Minibinder swaps against a ribosomal L7Ae-like protein

The binder covered a patch formed by two helices of the target, the loops that follow them and the end of the chain. The target was the 50S ribosomal protein L7Ae-like protein from a Bacillota bacterium, and the binder was an 88-residue minibinder that faced it with its first and third helices.

Target sequence: MAISGSECGTSLSVGTKQTKLAIEKGEAVKVFIAGDADAKLVEPIAELCRELGIPLVSVVSMRELGKACGIQVGAAAAAMVRK

Starting binder: GPPLAKLSPMEIAVRIARFLRRQVESGAPGDDALEAELRAFMREARRQLRKSEARDVVRMLRRNVIPSFPPAFRKRQERQLKELLAPQ

Here is the predicted structure of the unmutated complex.
Amino acid sequence: MAISGSECGTSLSVGTKQTKLAIEKGEAVKVFIAGDADAKLVEPIAELCRELGIPLVSVVSMRELGKACGIQVGAAAAAMVRK
Amino acid sequence: GPPLAKLSPMEIAVRIARFLRRQVESGAPGDDALEAELRAFMREARRQLRKSEARDVVRMLRRNVIPSFPPAFRKRQERQLKELLAPQ
Repeated sequence: MAISGSECGTSLSVGTKQTKLAIEKGEAVKVFIAGDADAKLVEPIAELCRELGIPLVSVVSMRELGKACGIQVGAAAAAMVRK
Repeated sequence: GPPLAKLSPMEIAVRIARFLRRQVESGAPGDDALEAELRAFMREARRQLRKSEARDVVRMLRRNVIPSFPPAFRKRQERQLKELLAPQ
């Protein structure tokens, strides 16, 4: 699975801190979390998405999410952001 | 009552989203009691937030929260949100 800015006018923010920042700024249009990530790390993000009505997608693993984001390391979370 | 504890911009956004959701669940776009509760919270939030933070909160709610509600609520809720940006 590849996550890209293929949706017109979007880009990708990778990492839990970057994802939270995108949510706070109102720029996140979709959020991804890894299914094998530490729950203490990703559950606060998932709760924010539920509270704020932001679409949330689980990806099978941090390795797959990192790969989908085009990076050489795993990722626990990522946000698709509107430019 | 006791002073409102300092809240982060994200915590403020969540609480406003909950108020807006309560308005929808009440079935009445102009419920005066719910509107008064939100206005009181927004006055305190305005005092706590930097101007840039208030703009970010409003942007997030307008983009992510309000569009999920029935159209009948949206214009009134957008007007309520602009109070967060009002000058002191």

All structures and effects described here were computed from models of the interface, and none was measured. Each variant was made from, and compared with, the best design up to that point, called the baseline.

The first swap, P9A, replaced a proline in binder helix 1 that had no lasting contact with the target. Predicted binding stayed put. The alanine made no contact either, and although binder R63 now touched target R82, the baseline was kept.

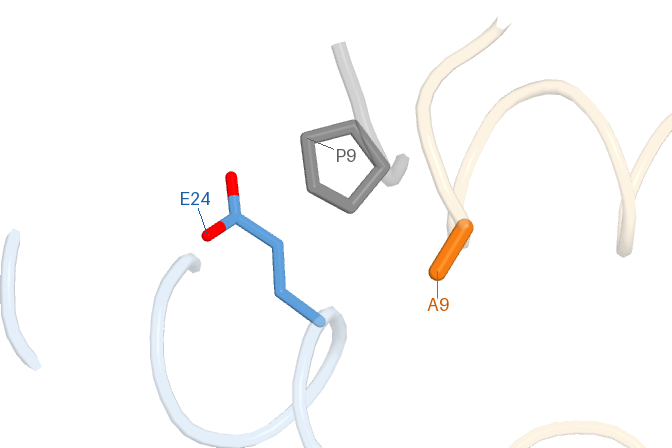
P9A near target E24, with the old side chain in gray, the new one in orange and target residues in blue. Throughout, dashed lines are the polar contacts of just the one model drawn; the description keeps to bonds found in a majority of the models.

M60F changed a helix 3 methionine that lay against target G26 and L52. This made for a much poorer predicted binder, which could not be placed reliably on the target. A rigid aromatic ring may not fit a space that a flexible methionine can adapt to.

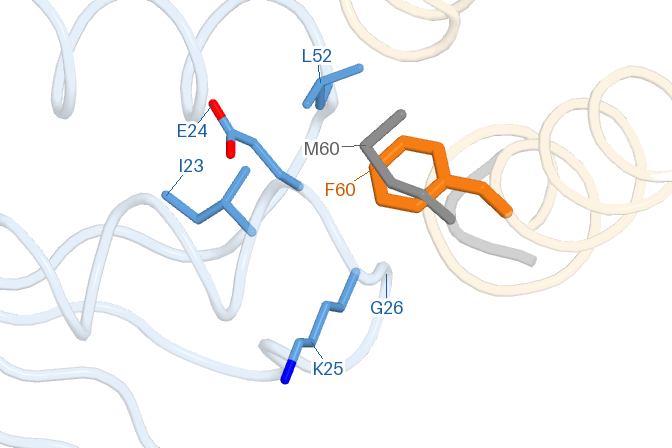
M60F with target I23, E24, K25, G26 and L52.

M10K replaced a helix 1 methionine that rested on target E24 and L48. The variant showed reduced binding in the prediction. Its position on the target was uncertain, so no new contacts could be read, but a charged group may be unwelcome beside that leucine.

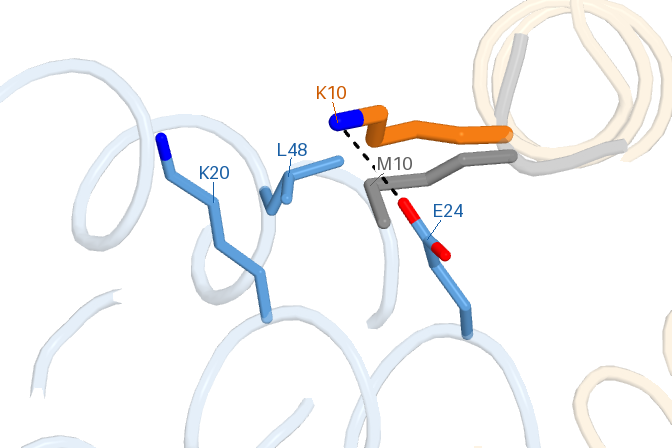
M10K with target K20, E24 and L48.

V65T altered a helix 3 valine in contact with target L52. The variant was predicted to gain a great deal of affinity and became the baseline. Threonine kept the contact and hydrogen-bonded to the L52 backbone, the main chains bonded there too, and binder R63 reached the backbone of target R82. Threonine has nearly the shape of valine, so its hydroxyl may have helped this version of the binder settle against the end of the target helix.

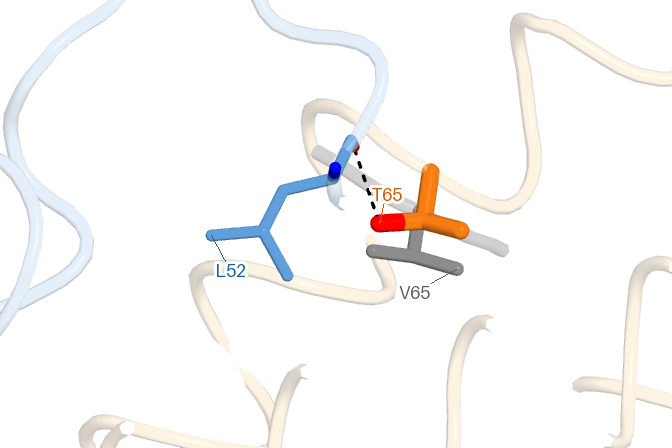
V65T with target L52.

R63L removed a helix 3 arginine that hydrogen-bonded to the backbone of target G26 and R82. Predicted binding went down. Leucine lay against target E27 and V29, and binder D56 lost its contact with target K25. Nonpolar contact apparently could not replace the backbone bonds.

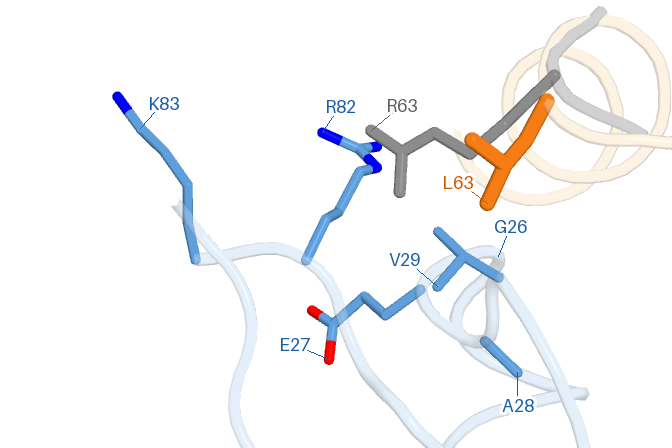
R63L with target G26, E27, V29, R82 and K83.

R18W replaced a helix 1 arginine that lay along target E51 and formed a salt bridge with it. The result was likely a far poorer binder than the baseline. The model gave no dependable placement, perhaps because tryptophan adds bulk and cannot pair with the glutamate's charge.

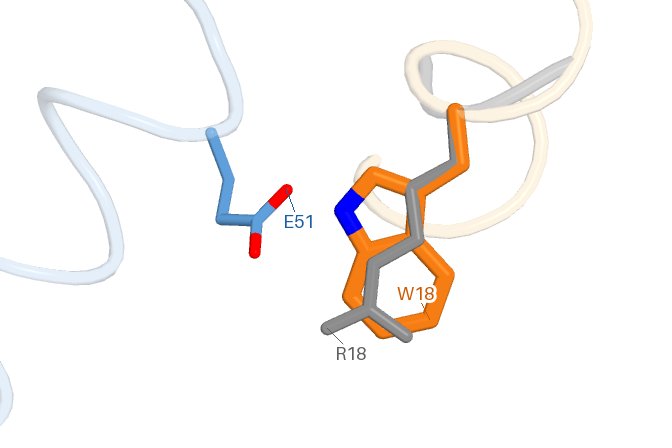
R18W with target E51, the variant laid onto the earlier design's pose.

E11Q and R63K were made together. Binder E11 had no persistent target contact, while R63 bonded to the backbone of target G26 and R82. The variant showed sharply reduced binding in the model. Q11 remained out of contact, K63 sat against the like charge of R82 without the backbone bonds, and binder D56 left target K25. Lysine may lack the reach and bonding geometry of arginine, though E11Q could share the blame.

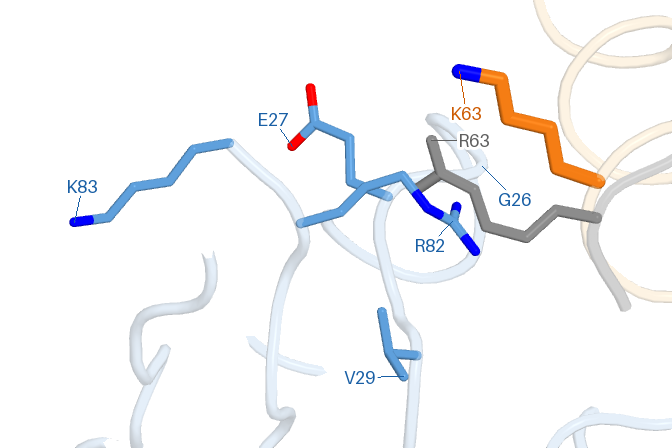
R63K with target G26, E27, V29, R82 and K83.

S68N lengthened a helix 3 serine that only grazed target G53. The variant was expected to lose affinity. Asparagine did form a hydrogen bond to the G53 backbone, so the contacts did not explain the loss.

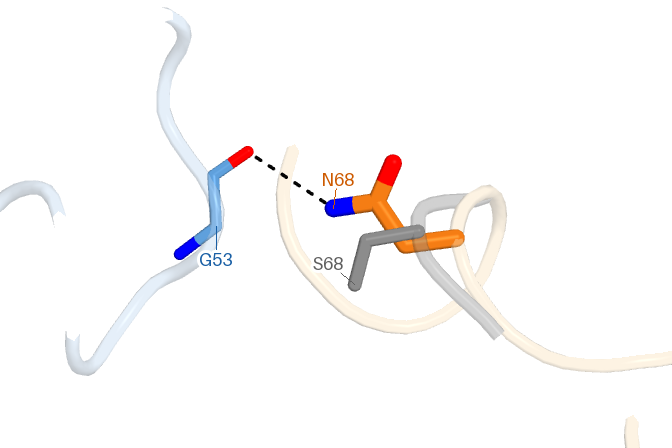
S68N with target G53.

D56N took the charge off a helix 3 aspartate that rested on target K25. Predicted binding went up, and the swap joined V65T in the baseline. Asparagine made the same contact, leaving the cause unclear. One possibility is that a neutral side chain of this size sits more comfortably near target E24.

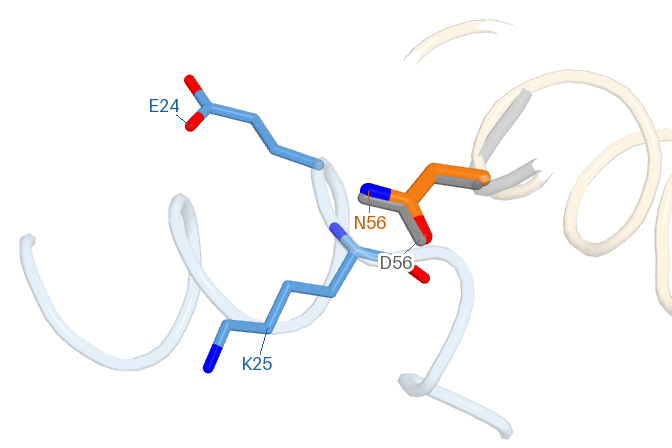
D56N with target E24 and K25.

M10S and M60V shortened two binder methionines at once. M10 had touched target I23, E24 and L48, and M60 had touched G26 and L52. The pair gave a better predicted binder, and both swaps were carried forward. S10 touched only E24, while V60 kept the contacts of M60. Binder N64 lost a hydrogen bond to the backbone of target A28, and T65 no longer lay against L52, though it stayed bonded to that backbone. Smaller side chains may have eased the fit, but neither swap could be credited alone.

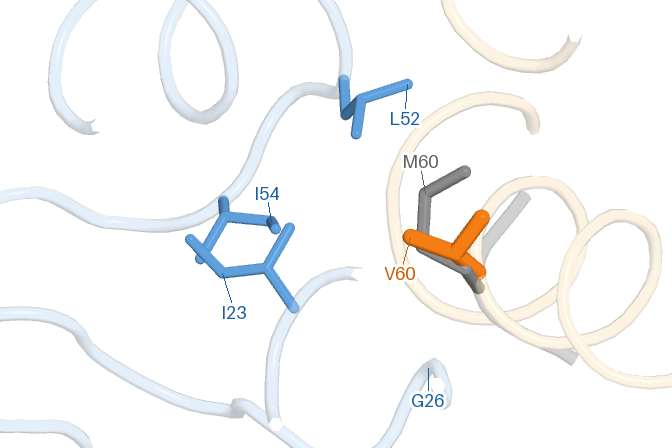
M60V with target I23, G26, L52 and I54.

R59Y replaced a helix 3 arginine that lay on target G26, formed a salt bridge with E27 and bonded to the K83 backbone. The variant showed greatly reduced predicted binding. Tyrosine touched G26 and hydrogen-bonded to target R82, and binder N56 gained a bond to the K25 backbone. However, the salt bridge was gone, and binder R63 lost its backbone bonds to target G26, R82 and K83. The two arginines seemed to work as a unit.

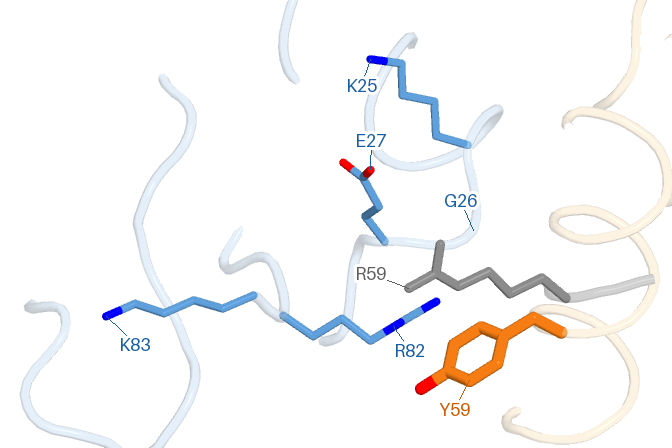
R59Y with target K25, G26, E27, R82 and K83.

T65V restored the original valine where the binder's threonine was hydrogen-bonded to the backbone of target L52. The variant was predicted to keep about the same affinity, and T65 stayed in the baseline. Valine traded the bonds for nonpolar contact with L52. Binder N64 now touched target G53, and R18 lay less closely along target E51. The large earlier benefit of threonine thus appeared to depend on the surrounding sequence, which had since changed at binder positions 10, 56 and 60.

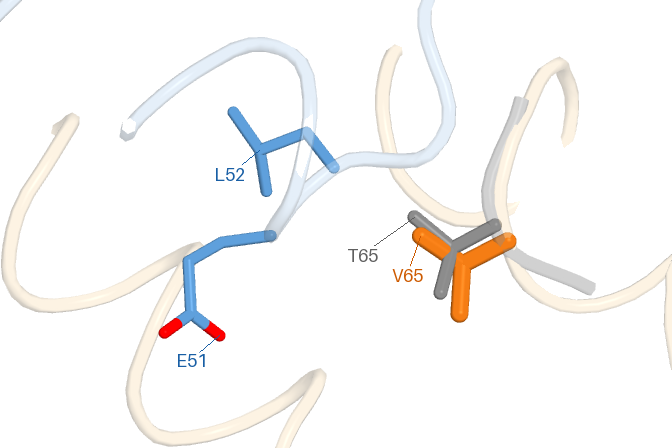
T65V with target E51 and L52.

L61V shortened a helix 3 leucine that just brushed target L52. Predicted binding held level, and the baseline was kept. Valine fell out of contact, which suggested that the leucine had added little to the interface.

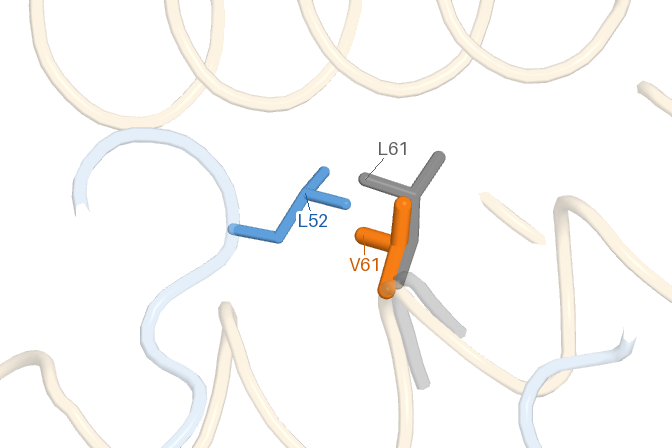
L61V with target L52.

A17H changed a helix 1 alanine in faint contact with target E51 and L52. This was likely a much poorer binder than the baseline. No reliable complex emerged, probably because the light contact reflected a tight gap with no room for a ring.

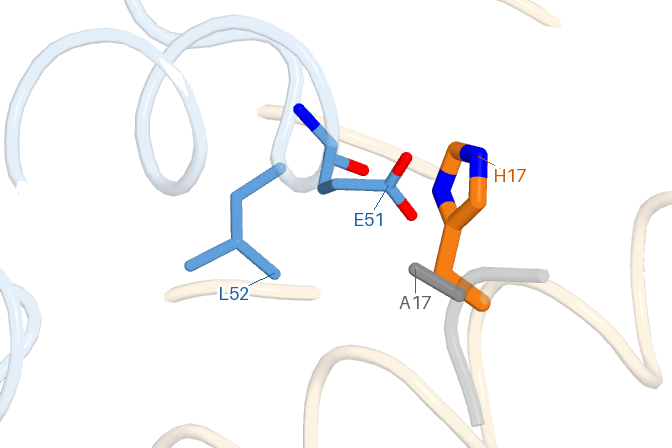
A17H with target E51 and L52.

N56R replaced the binder asparagine resting on target K25. The variant showed reduced binding in the model. Arginine touched both E24 and K25. Elsewhere, binder R21 gained contact with target E51, R59 bonded to the K25 backbone and R63 formed a salt bridge with E27. But R63 also let go of the backbone of target R82 and K83, a loss that may have outweighed these additions.

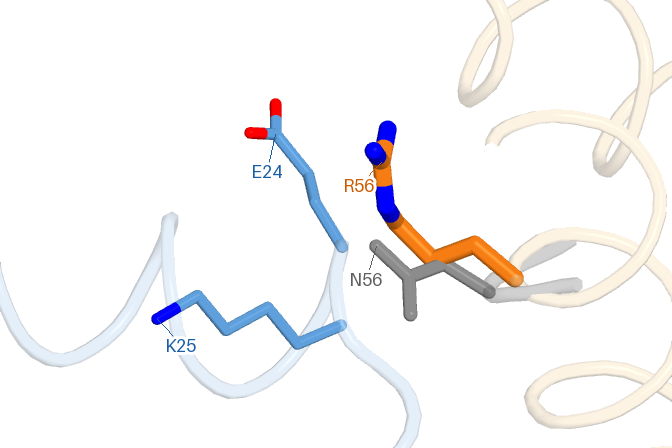
N56R with target E24 and K25.

R59A and V60I changed neighbours in binder helix 3. R59 had engaged target G26, E27 and K83, and V60 had touched G26 and L52. The variant was predicted to lose much affinity. A59 only skimmed G26, while I60 kept the valine's contacts and added target E24. Binder R63 lost its bonds to the R82 and K83 backbone and sat near the positive charge of R82. The resemblance to R59Y pointed to the missing arginine, although V60I was not tested separately.

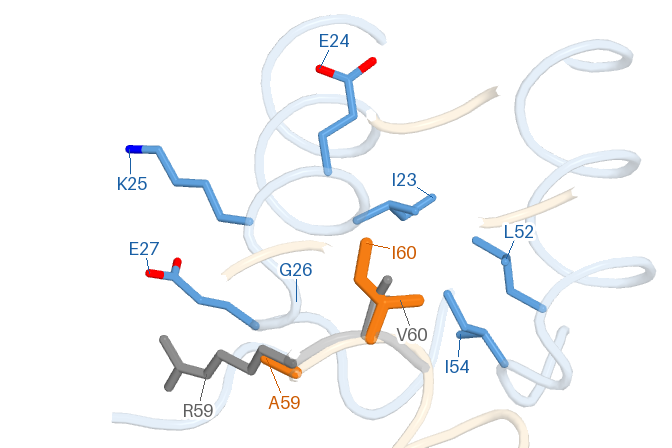
V60I and R59A with target E24, G26, E27 and L52.

S10D and R21H were paired in binder helix 1. S10 had touched target E24, and R21 had held target E51 by a salt bridge and a bond to its backbone. Predicted binding dropped steeply. D10 touched E24 and L48, bringing like charges together, and H21 lost contact with the target. In helix 3, R59 gained a bond to the target K25 backbone but lost its E27 salt bridge, and R63 came off the R82 and K83 backbone. Either the repulsion or the lost hold on E51 could have been responsible.

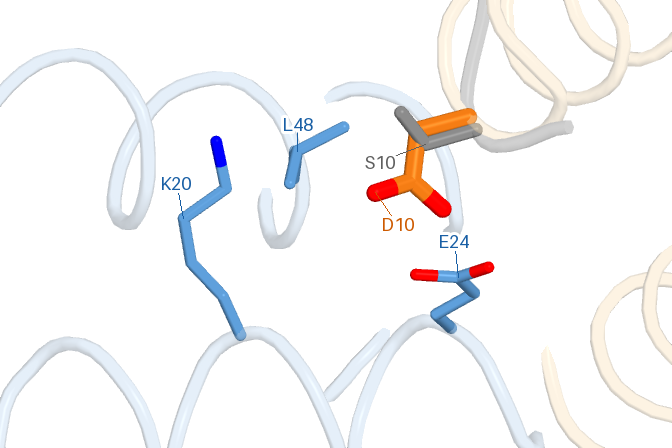
S10D with target K20, E24 and L48.

R63Y replaced the binder arginine bonded to the backbone of target G26, R82 and K83. It gave a poorer predicted binder than the baseline. Tyrosine made only slight contact with R82, and binder R18 lay less closely along target E51. As with leucine and lysine, the replacement seemed unable to reproduce the bonding of the guanidinium group.

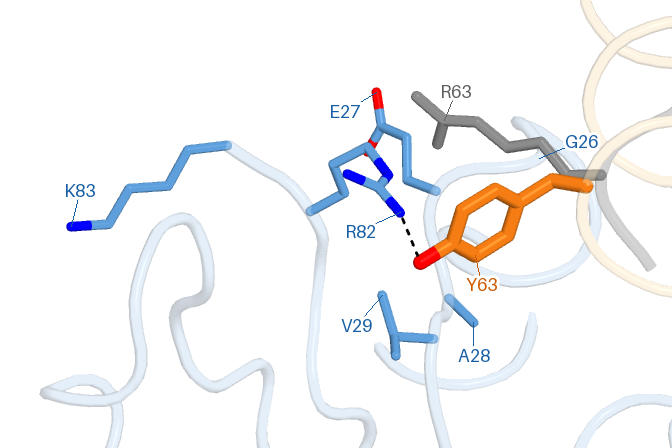
R63Y with target G26, E27, V29, R82 and K83.

R18N and R59H removed an arginine from each contacting helix of the binder. R18 had paired with target E51, and R59 had engaged G26, E27 and K83. The variant showed much weaker predicted binding. N18 hardly reached E51, and H59 touched G26 and bonded to its backbone without a salt bridge to E27. Binder R21 also lost its salt bridge, V60 left target L52, and R63 lost its bond to the R82 backbone. Both charge anchors appeared to have loosened, though the share of each swap was unknown.

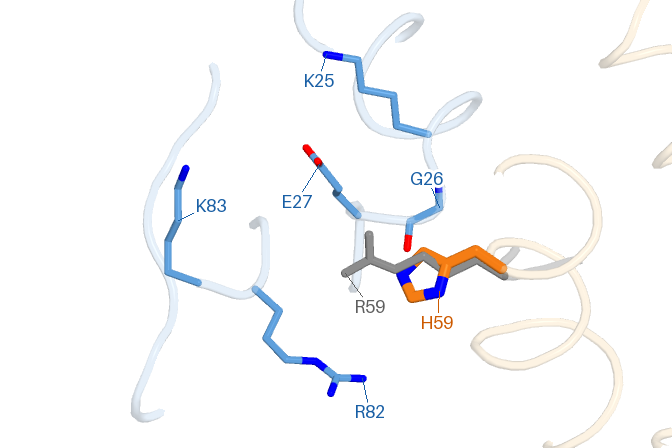
R59H with target K25, G26, E27, R82 and K83.

The best design overall carried M10S, D56N, M60V and V65T. It was predicted to bind far better than the starting design, and its interface was modelled with confidence.

Final binder: GPPLAKLSPSEIAVRIARFLRRQVESGAPGDDALEAELRAFMREARRQLRKSEARNVVRVLRRNTIPSFPPAFRKRQERQLKELLAPQ

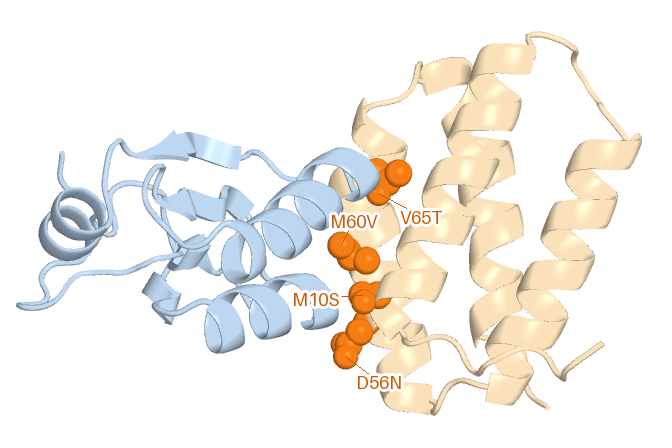
The final complex, with the target in pale blue, the binder in pale orange and the side chains that differ from the start as orange spheres.

Taken together, the predictions favored arginines on both sides of a small nonpolar patch. On one side, binder R18 and R21 paired with target E51. On the other, R59 paired with target E27, while R63 bonded to the backbone of G26, R82 and K83. Every variant that replaced one of these arginines fared worse, although R21 was only changed alongside another swap.

Between them, the models favored compact side chains around target L52, with binder V14 and V60 against it and A17 close by, and N64 resting on neighbouring I54. Threonine at binder position 65 bonded to the L52 backbone, but valine served about as well in the improved design. Near target E24 and K25, small neutral residues were preferred: asparagine at binder position 56 and serine at 10, the latter supported only together with V60. Positions 9 and 61 tolerated the swaps tried. The predictions argued against rings at binder positions 17, 18 and 60, asparagine at 68 and probably either charge at 10, and against any new contact that cost R63 its hold on the target backbone.